Designing a minibinder for archaeal ribonuclease P protein component 1

The target is ribonuclease P protein component 1, from Archaea.

Target sequence: MEGKCYKITKENVLAHELIGLKTSVIESTDPKRVGVKGIILDETQKTFIINSSGVKKIIPKKECVFEFDLNGEKVLIEGKKILKRSEERTKDYRG

Starting binder sequence: QSDEERLARLYDELAREFRRTGDGRAVRQRFIRFLIRNPRFADDDAASPYFRELIRAIREAEQ

Backbone model:
């Protein structure tokens, strides 16, 4: 399974499992959320649960823009476009 | 014992538990609890690969 890496890209990120990826909140309606970054521990329909330096932070998707580091490339995803849980998105993504 | 060895051991234990029970939610929550309870593993670089491997295994078993 080496040599060909099925990387998450801008084109397929919405259909991929996001739990376990590192992300950063780069825009938010609440400026205190900007700069929150860490591993996504879990996801609900409307939130990410992010481990930010050992603190579990609940981040609303709709109000934030998230940056993901995918294979050395930074991809920005508007949280309002991922308002389904990972399981639901990977099975059948419908915006 | 090193932090990386502890993470690898945890992953192996949870992966075995998942193969035995099929309960992906349970093993995922145990990993999360470990990370929160152990702030020194909150370093995203060390923990992320193990967590993603567990999630990948759970997802593949559902396919």
């Amino acid at each position: 399974m080496e040599g060909k890496c099925y990387k998450i890209t801008k084109e397929n990120v919405l259909a991929h499992e996001l739990i376990g990826l590192k992300t950063s909140v780069i825009e938010s309606t609440d400026p205190k959320r900007v700069g929150v970054k860490g591993i996504i521990l879990d996801e609900t329909q409307k939130t990410f649960i992010i481990n930010s330096s050992g603190v579990k932070k609940i981040i609303p998707k709709k109000e934030c823009v998230f940056e993901f580091d995918l294979n050395g490339e930074k991809v920005l995803i508007e949280g309002k476009k991922i308002l389904k849980r990972s399981e639901e998105r990977t099975k059948d993504y419908r915006g | 014992q090193s932090d990386e060895e502890r993470l690898a051991r945890l992953y192996d234990e949870l992966a075995r538990e998942f193969r035995r029970t099929g309960d992906g939610r349970a093993v995922r929550q145990r990993f999360i609890r470990f990370l929160i309870r152990n702030p020194r593993f909150a370093d995203d670089d060390a923990a992320s690969p193990y967590f993603r491997e567990l999630i990948r295994a759970i997802r593949e078993a559902e396919q």

All structures and binding effects described here are inferred by computation, not observed in experiments.

Problem. In the starting binder, Phe51 rests on target Ile19, Gly20 and Leu41, and Ala42 on target Ser53, while Pro39 and Asp44 graze target Gly54 and Lys22, respectively. What does Pro39Leu + Ala42Gln + Asp44Glu + Phe51Ala do?

Solution. It is predicted to weaken binding, and no reliable bound arrangement emerges. Removing the ring from a hydrophobic patch is a plausible cause, though the other replacements may contribute.

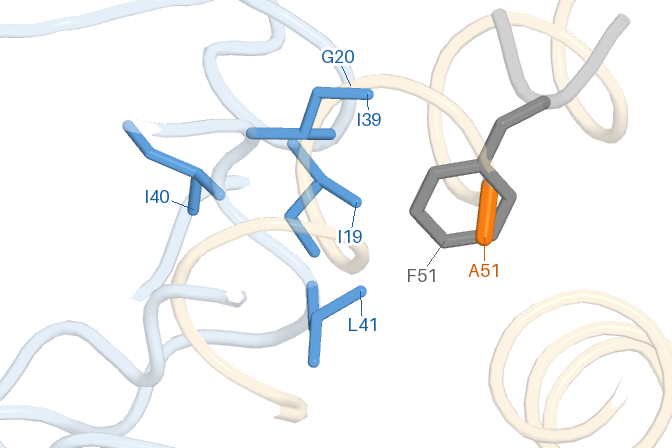
Phe51Ala near target Ile19, Gly20 and Leu41, with the old side chain gray, the new one orange and target residues blue. Each close-up shows one of several predicted models, with close polar atoms joined by dashes; the text follows the consensus of the predictions, so the two can differ.

Problem. Binder Asp45 forms a salt bridge with target Lys22, and Arg52 hydrogen-bonds to the backbone of target Ile19 while lying against Gly20 and Leu21. How does Ala42Gly + Asp45Gly + Phe51Ala + Arg52Lys fare?

Solution. The calculation disfavors it and cannot place it with confidence. Lysine preserves the positive charge, but an acid and an aromatic ring disappear together, perhaps leaving too little to hold on with.

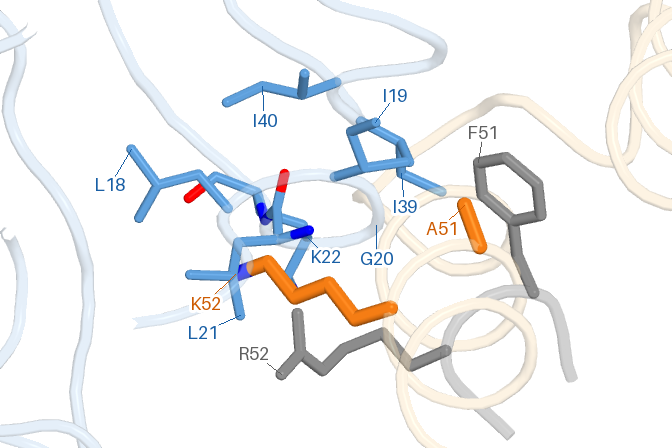
Arg52Lys and Phe51Ala beside target Ile19, Gly20 and Leu21.

Problem. Binder Asp43 sits in a loop and has no stable contact with the target. Does Asp43Asn matter?

Solution. This candidate is less likely to bind, by the model, and its position on the target is uncertain. The contacts do not explain why. Such sensitivity suggests that the starting interface is fragile.

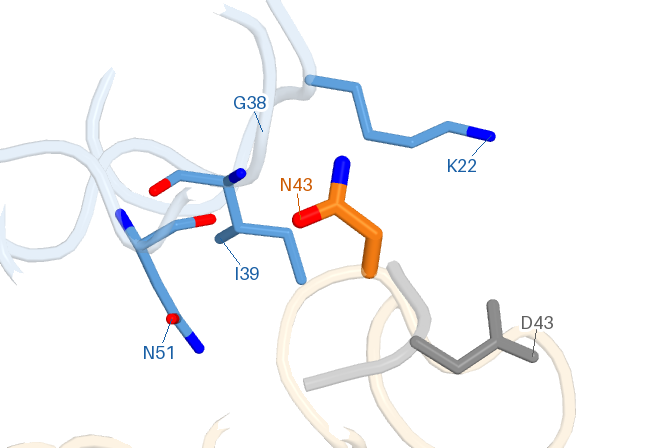
Asp43Asn near target Lys22, Gly38 and Ile39.

Problem. Ile32, on the binder's second helix, leans on target Leu41, and Arg52 reaches the backbone of target Ile19. What follows from Ile32Val + Arg52Glu?

Solution. The pair is computed to be unfavorable, with no dependable docking. Valine has less reach, and glutamate cannot donate a side-chain hydrogen bond to a backbone carbonyl; either could be responsible.

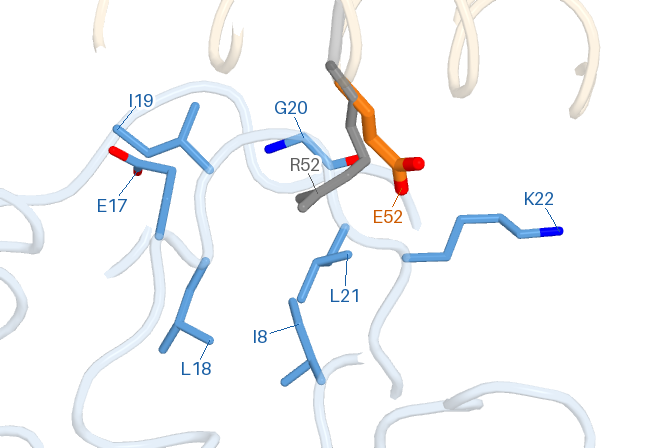
Arg52Glu beside target Glu17, Ile19 and Gly20.

Problem. Binder Arg28 pairs with target Asp42 but lies near the like charge of target Arg85. Ser48 hydrogen-bonds to the backbone of target Gly20, and Ile55 touches target Glu17 and Ile19. What about Arg28Tyr + Ser48Val + Phe51Asn + Ile55Lys?

Solution. The modelled interface deteriorates, leaving no trustworthy placement. Any relief from charge repulsion is probably outweighed by losing a salt bridge and a hydroxyl and making hydrophobic positions polar.

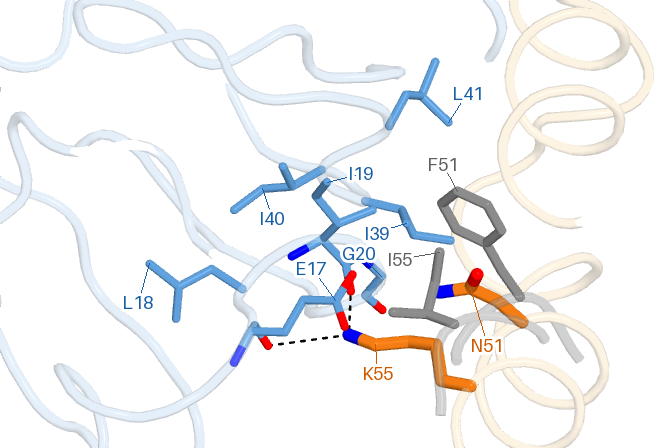
Phe51Asn and Ile55Lys facing target Glu17, Ile19 and Leu41.

Problem. Along the binder's third helix, Arg52 meets target Ile19, Gly20 and Leu21, while Arg59 only brushes target Glu17. How is Arg52Trp + Arg59Gln judged?

Solution. Weaker binding is predicted, without a convincing complex. A rigid indole may be unable to follow arginine's path to the target backbone, and the candidate also sheds positive charge near Glu17.

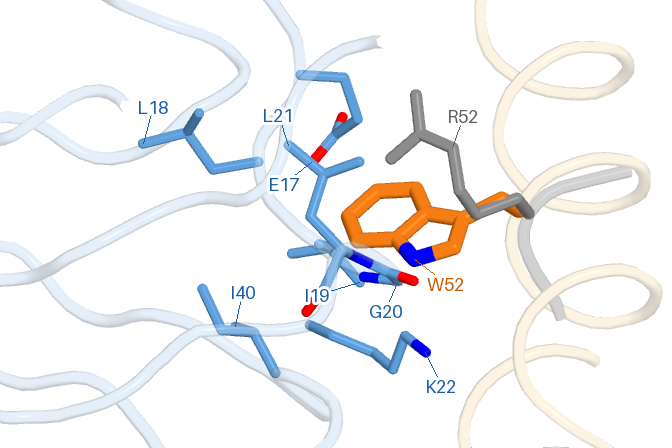
Arg52Trp beside target Ile19, Gly20 and Leu21.

Problem. Binder Ile36 lies against target Leu41, Asn51 and Lys56, while Asp44 grazes target Lys22 and Asp45 pairs with it. What is the effect of Ile36Val + Asp44Phe + Asp45Glu + Arg52Gln?

Solution. The combination is disfavored by the calculation, which settles on no clear binding mode. Shorter side chains at binder positions 36 and 52 may fall short of their partners, but no replacement is isolated.

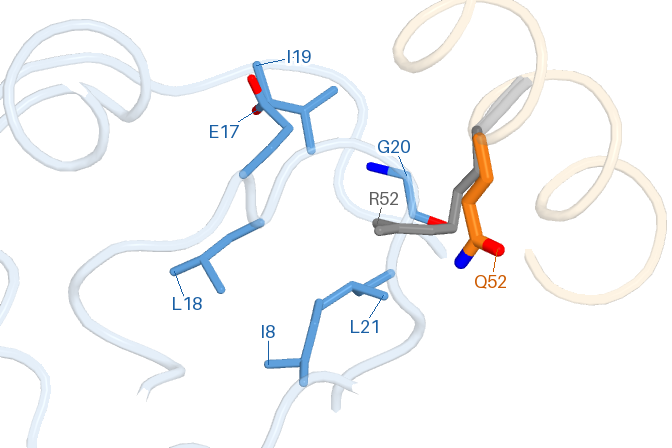
Arg52Gln near target Glu17, Ile19 and Leu21.

Problem. Binder Arg52 both rests on target Gly20 and Leu21 and hydrogen-bonds to the Ile19 backbone. What happens with Arg52Met alone?

Solution. Binding is predicted to weaken, and the docking becomes unreliable. Methionine is long and flexible but has neither charge nor a side-chain donor, so arginine's polar tip probably matters.

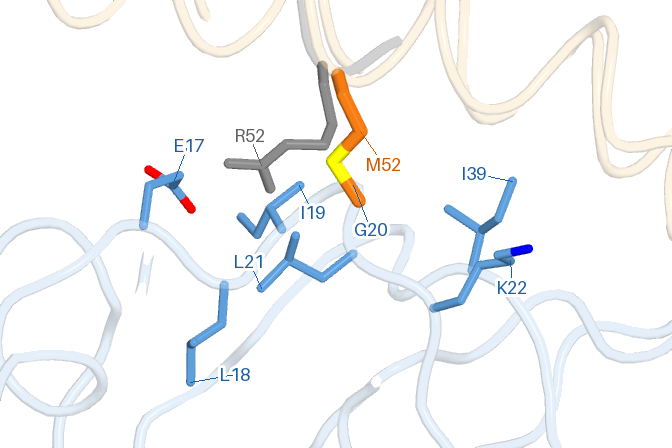
Arg52Met beside target Ile19, Gly20 and Leu21.

Problem. Binder Leu35 lightly touches target Leu41 and Asn51, while Ser48 and Arg52 bond to the target backbone at Gly20 and Ile19. Where does Leu35Phe + Asp44Glu + Ser48Phe + Arg52Glu lead?

Solution. By the model, binding becomes less likely, and no arrangement is credible. Neither new side chain at 48 or 52 can donate a hydrogen bond, which may leave that stretch of target backbone unsatisfied.

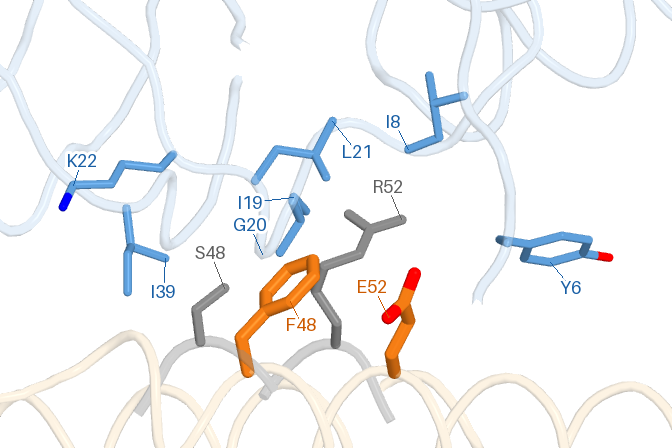
Arg52Glu and Ser48Phe near target Ile19, Gly20 and Ile39.

Problem. Binder Ile55 nestles against target Glu17 and Ile19. What does Ile55Trp change?

Solution. This replacement is computed to be unfavorable, and the binder has no well-defined place on the target. Tryptophan is also hydrophobic, so its size or shape is the likelier difficulty.

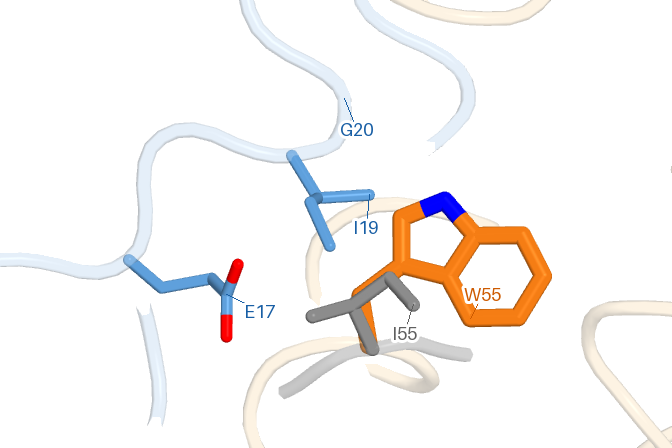
Ile55Trp beside target Glu17, Ile19 and Gly20.

Problem. Binder Ile32 contacts target Leu41, and Arg59 skims target Glu17. How does Ile32Phe + Arg59Leu compare with the best design so far?

Solution. The modelled interface deteriorates, and its geometry is in doubt. The ring may crowd Leu41, or the lost positive charge near Glu17 may count.

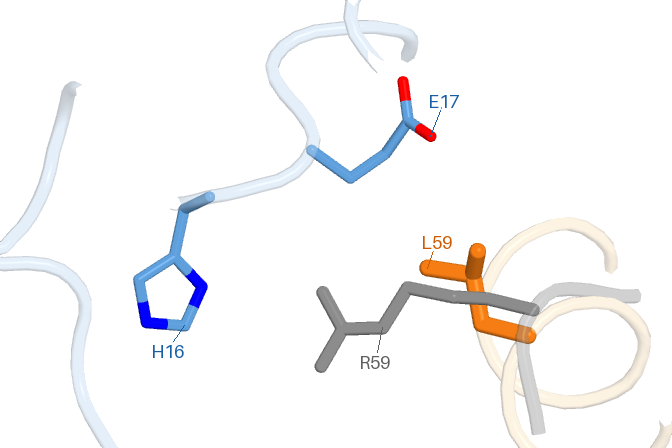
Arg59Leu near target His16 and Glu17.

Problem. Binder Ile36 touches target Leu41, Asn51 and Lys56, and Ala42 touches target Ser53. What comes of Ile36Thr + Ala42His + Asp44Phe + Arg52Val?

Solution. The calculation disfavors this candidate and finds no secure fit. Threonine offers less nonpolar surface, and valine, like methionine, lacks arginine's donors, though neither can be blamed separately.

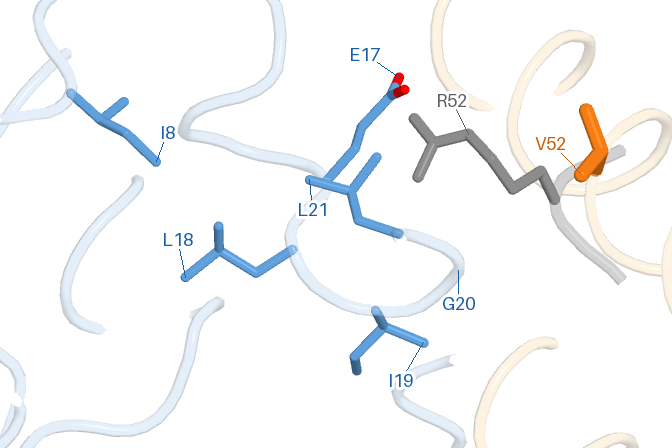
Arg52Val near target Ile19, Gly20 and Leu21.

Problem. In the binder's loop, Ala42 rests on target Ser53 and Asp44 grazes target Lys22. What does Ala42Asn + Asp44Ser do?

Solution. It is predicted to strengthen binding, and becomes the best design so far. Asn42 lies against target Asn51 and hydrogen-bonds to both its side chain and its backbone, while Ser44 still only grazes Lys22. Elsewhere, binder Arg28 gains a hydrogen bond to the backbone of target Leu41, and Ile55 loses contact with target Glu17. The new loop bonds are a plausible reason, though Ser44 may help too.

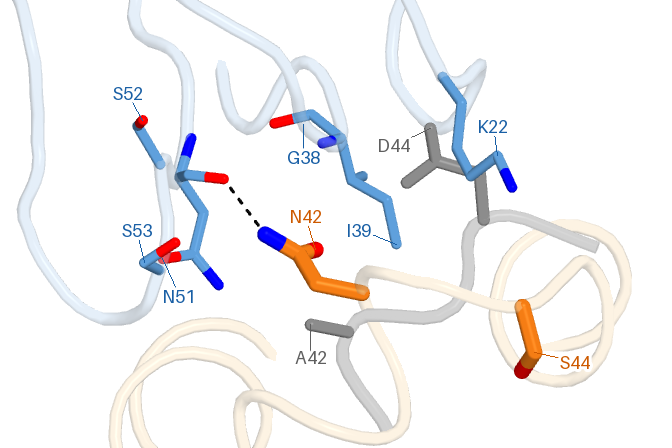
Ala42Asn and Asp44Ser near target Lys22, Asn51 and Ser53.

Problem. Binder Asn42 now hydrogen-bonds to target Asn51. What is the effect of Asn42Ser?

Solution. The modelled interface improves greatly, and this candidate is carried forward. Ser42 makes a backbone-to-backbone hydrogen bond with target Ile39, bonds to the backbone of target Ser53, and nestles against Asn51 and Ser53. Binder Pro39 settles on target Gly54, while Asp43 gains a salt bridge with target Lys37 and a hydrogen bond from its own backbone to target Lys22. A smaller polar side chain probably lets the whole loop sit closer.

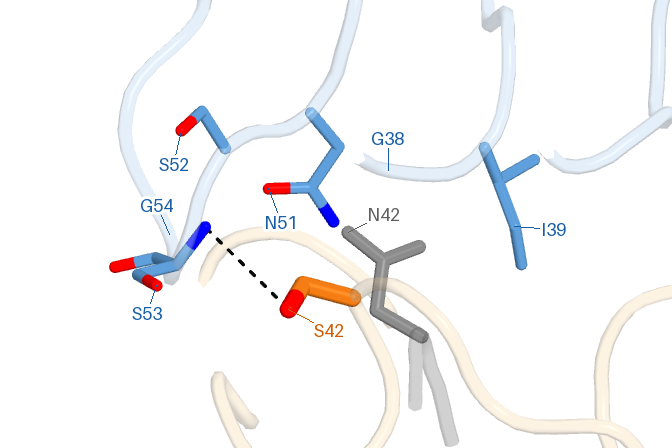
Asn42Ser among target Ile39, Asn51 and Ser53.

Problem. Binder Arg28 binds target Asp42 and the Leu41 backbone, and Ile36 now touches target Asn51, Gly54 and Lys56. Arg6 and Pro49 have no lasting target contact. How does Arg6Met + Arg28Lys + Ile36Leu + Pro49Ala fare?

Solution. It is favored by the calculation, so all four replacements stay in the best design so far. Leu36 adds contact with target Leu41 and Val55. Lys28 keeps the salt bridge but not the backbone bond, and Met6 and Ala49 still make no steady contact. Binder Ser48 gains contact with target Ile39 as Phe51 loses it, and Leu35 gives up a backbone hydrogen bond to target Asn51. Leucine's broader fit may explain the gain, but alanine could also steady the third helix.

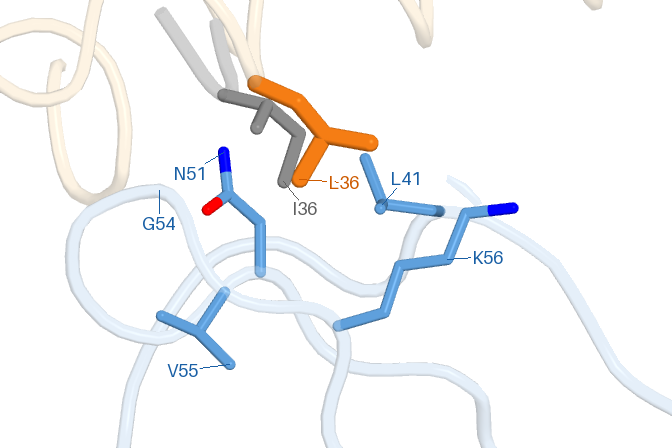
Ile36Leu facing target Leu41, Asn51, Val55 and Lys56.

Problem. Binder Leu36 spans target Leu41, Asn51 and Gly54 through Lys56. The backbone of Asp43 bonds to target Lys22, Ala47 grazes target Ile39, and Glu62 has no steady partner. What about Leu36Ile + Asp43Leu + Ala47Tyr + Glu62Ala?

Solution. This candidate is far less likely to bind, by the model. Ile36 retains only target Lys56. Leu43 keeps the backbone bond and touches target Lys37, and Tyr47 rests on target Ile39. However, binder Ser42 and Ser48 lose their hold on Ile39, and Pro39 leaves target Ser53, although Ser42 gains a bond to target Asn51. The tyrosine may wedge the loop away, adding to the losses at position 36.

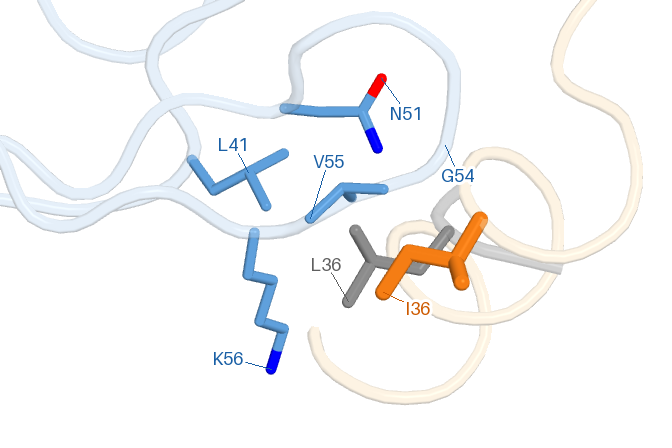
Leu36Ile near target Leu41, Asn51 and Lys56.

Problem. Binder Ile32 and Leu36 both touch target Leu41, Leu35 brushes it, and Pro39 rests on target Ser53 and Gly54. What follows from Ile32Lys + Leu35Val + Leu36Tyr + Pro39Ala?

Solution. It is computed to be strongly unfavorable. Lys32 still touches Leu41 and pairs with target Asp42, but binder Lys28 loses that salt bridge. Tyr36 keeps target Gly54 through Lys56 while leaving Leu41 and Asn51, and Ala39 hardly reaches its partners. A bond from the Val35 backbone to target Asn51 apparently cannot offset the poorer packing.

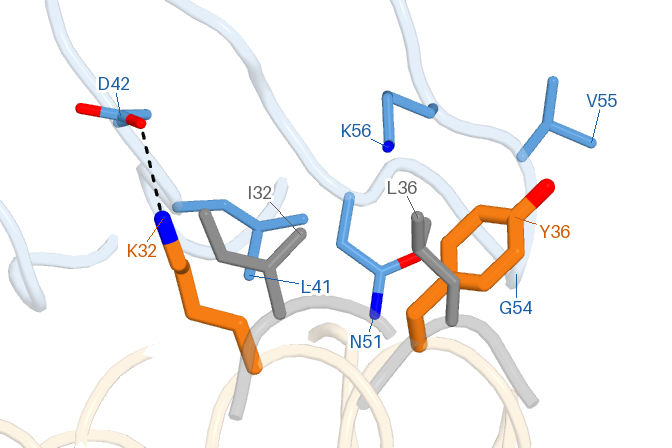
Leu36Tyr and Ile32Lys near target Leu41, Asp42 and Lys56.

Problem. Binder Pro39 lies on target Ser53 and Gly54, and Arg59 now forms a salt bridge with target Glu17 and touches Glu87. How is Pro39Leu + Arg59Glu judged?

Solution. Much weaker binding is predicted. Leu39 keeps proline's contacts, but Glu59 sets a negative charge against target Glu17, and binder Lys28 loses its salt bridge with target Asp42. Repulsion is the likeliest reason, though a loop without proline may also be looser.

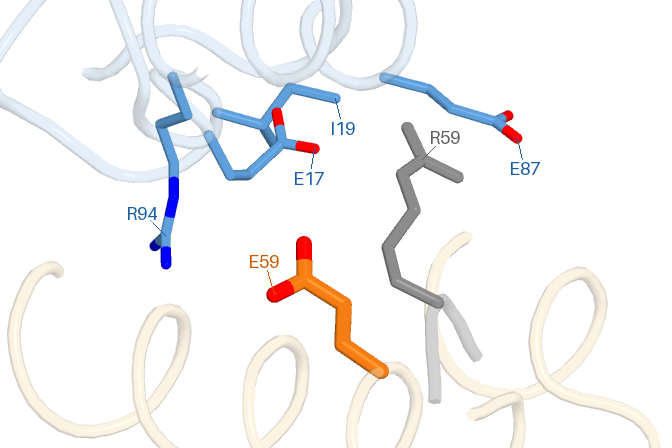
Arg59Glu near target Glu17, Glu87 and Arg94.

Problem. In the best design so far, binder Asp43 hydrogen-bonds through its backbone to target Lys22. What does Asp43Asn do in this setting?

Solution. Predicted binding is essentially unchanged, and Asp43 stays. Asn43 trades the hydrogen bond for contact with target Lys22 and Gly38. The same replacement unsettled the starting design, so the remodelled interface may be more tolerant.

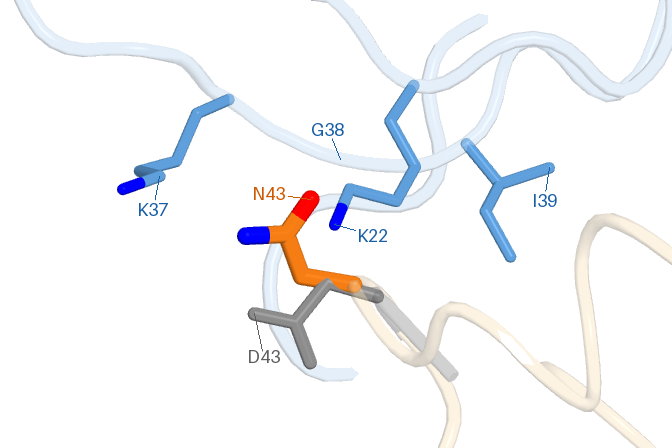
Asp43Asn near target Lys22, Lys37 and Gly38.

The best design overall differs from the start by Arg6Met + Arg28Lys + Ile36Leu + Ala42Ser + Asp44Ser + Pro49Ala. It is predicted to bind far better, with a confidently modelled interface.

Final binder sequence: QSDEEMLARLYDELAREFRRTGDGRAVKQRFIRFLLRNPRFSDSDAASAYFRELIRAIREAEQ

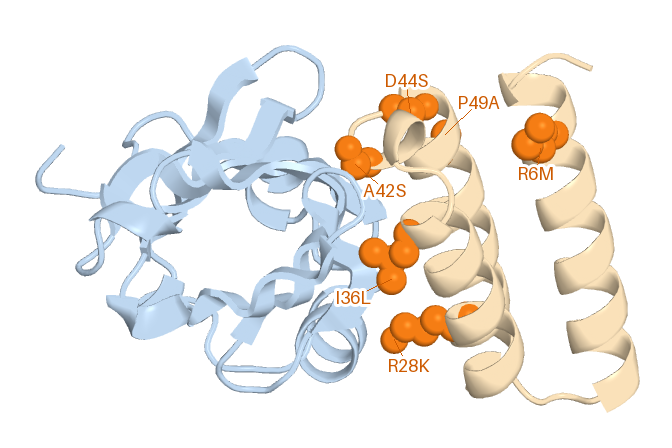
The final complex, with the target pale blue, the binder pale orange and the side chains that differ from the start as orange spheres.

The predictions favor a binder that covers target Ile19 and Leu41 with well-fitted hydrophobic side chains: Ile32 and Leu36 from one helix, Phe51 and Ile55 from the next. They also favor hydrogen bonds to exposed target backbone. A small polar serine at binder position 42, next to target Ile39, Asn51 and Ser53, gives the clearest single gain, with Pro39 resting nearby on target Ser53 and Gly54. Binder Ser48 and Arg52 serve the backbone from target Glu17 to Gly20. Around these, the favored charges are complementary: binder Lys28 for target Asp42, Asp45 for target Lys22, and Arg59 for target Glu17.

The calculations argue most directly against methionine at binder position 52 and tryptophan at 55, each tried alone, although on the seemingly fragile starting design. From combined replacements, and so less certainly, they advise against any other substitute tried for Arg52, removing the Phe51 ring, adding bulk at 47, disturbing the packing at 32 and 36, or facing target Glu17 with an acid.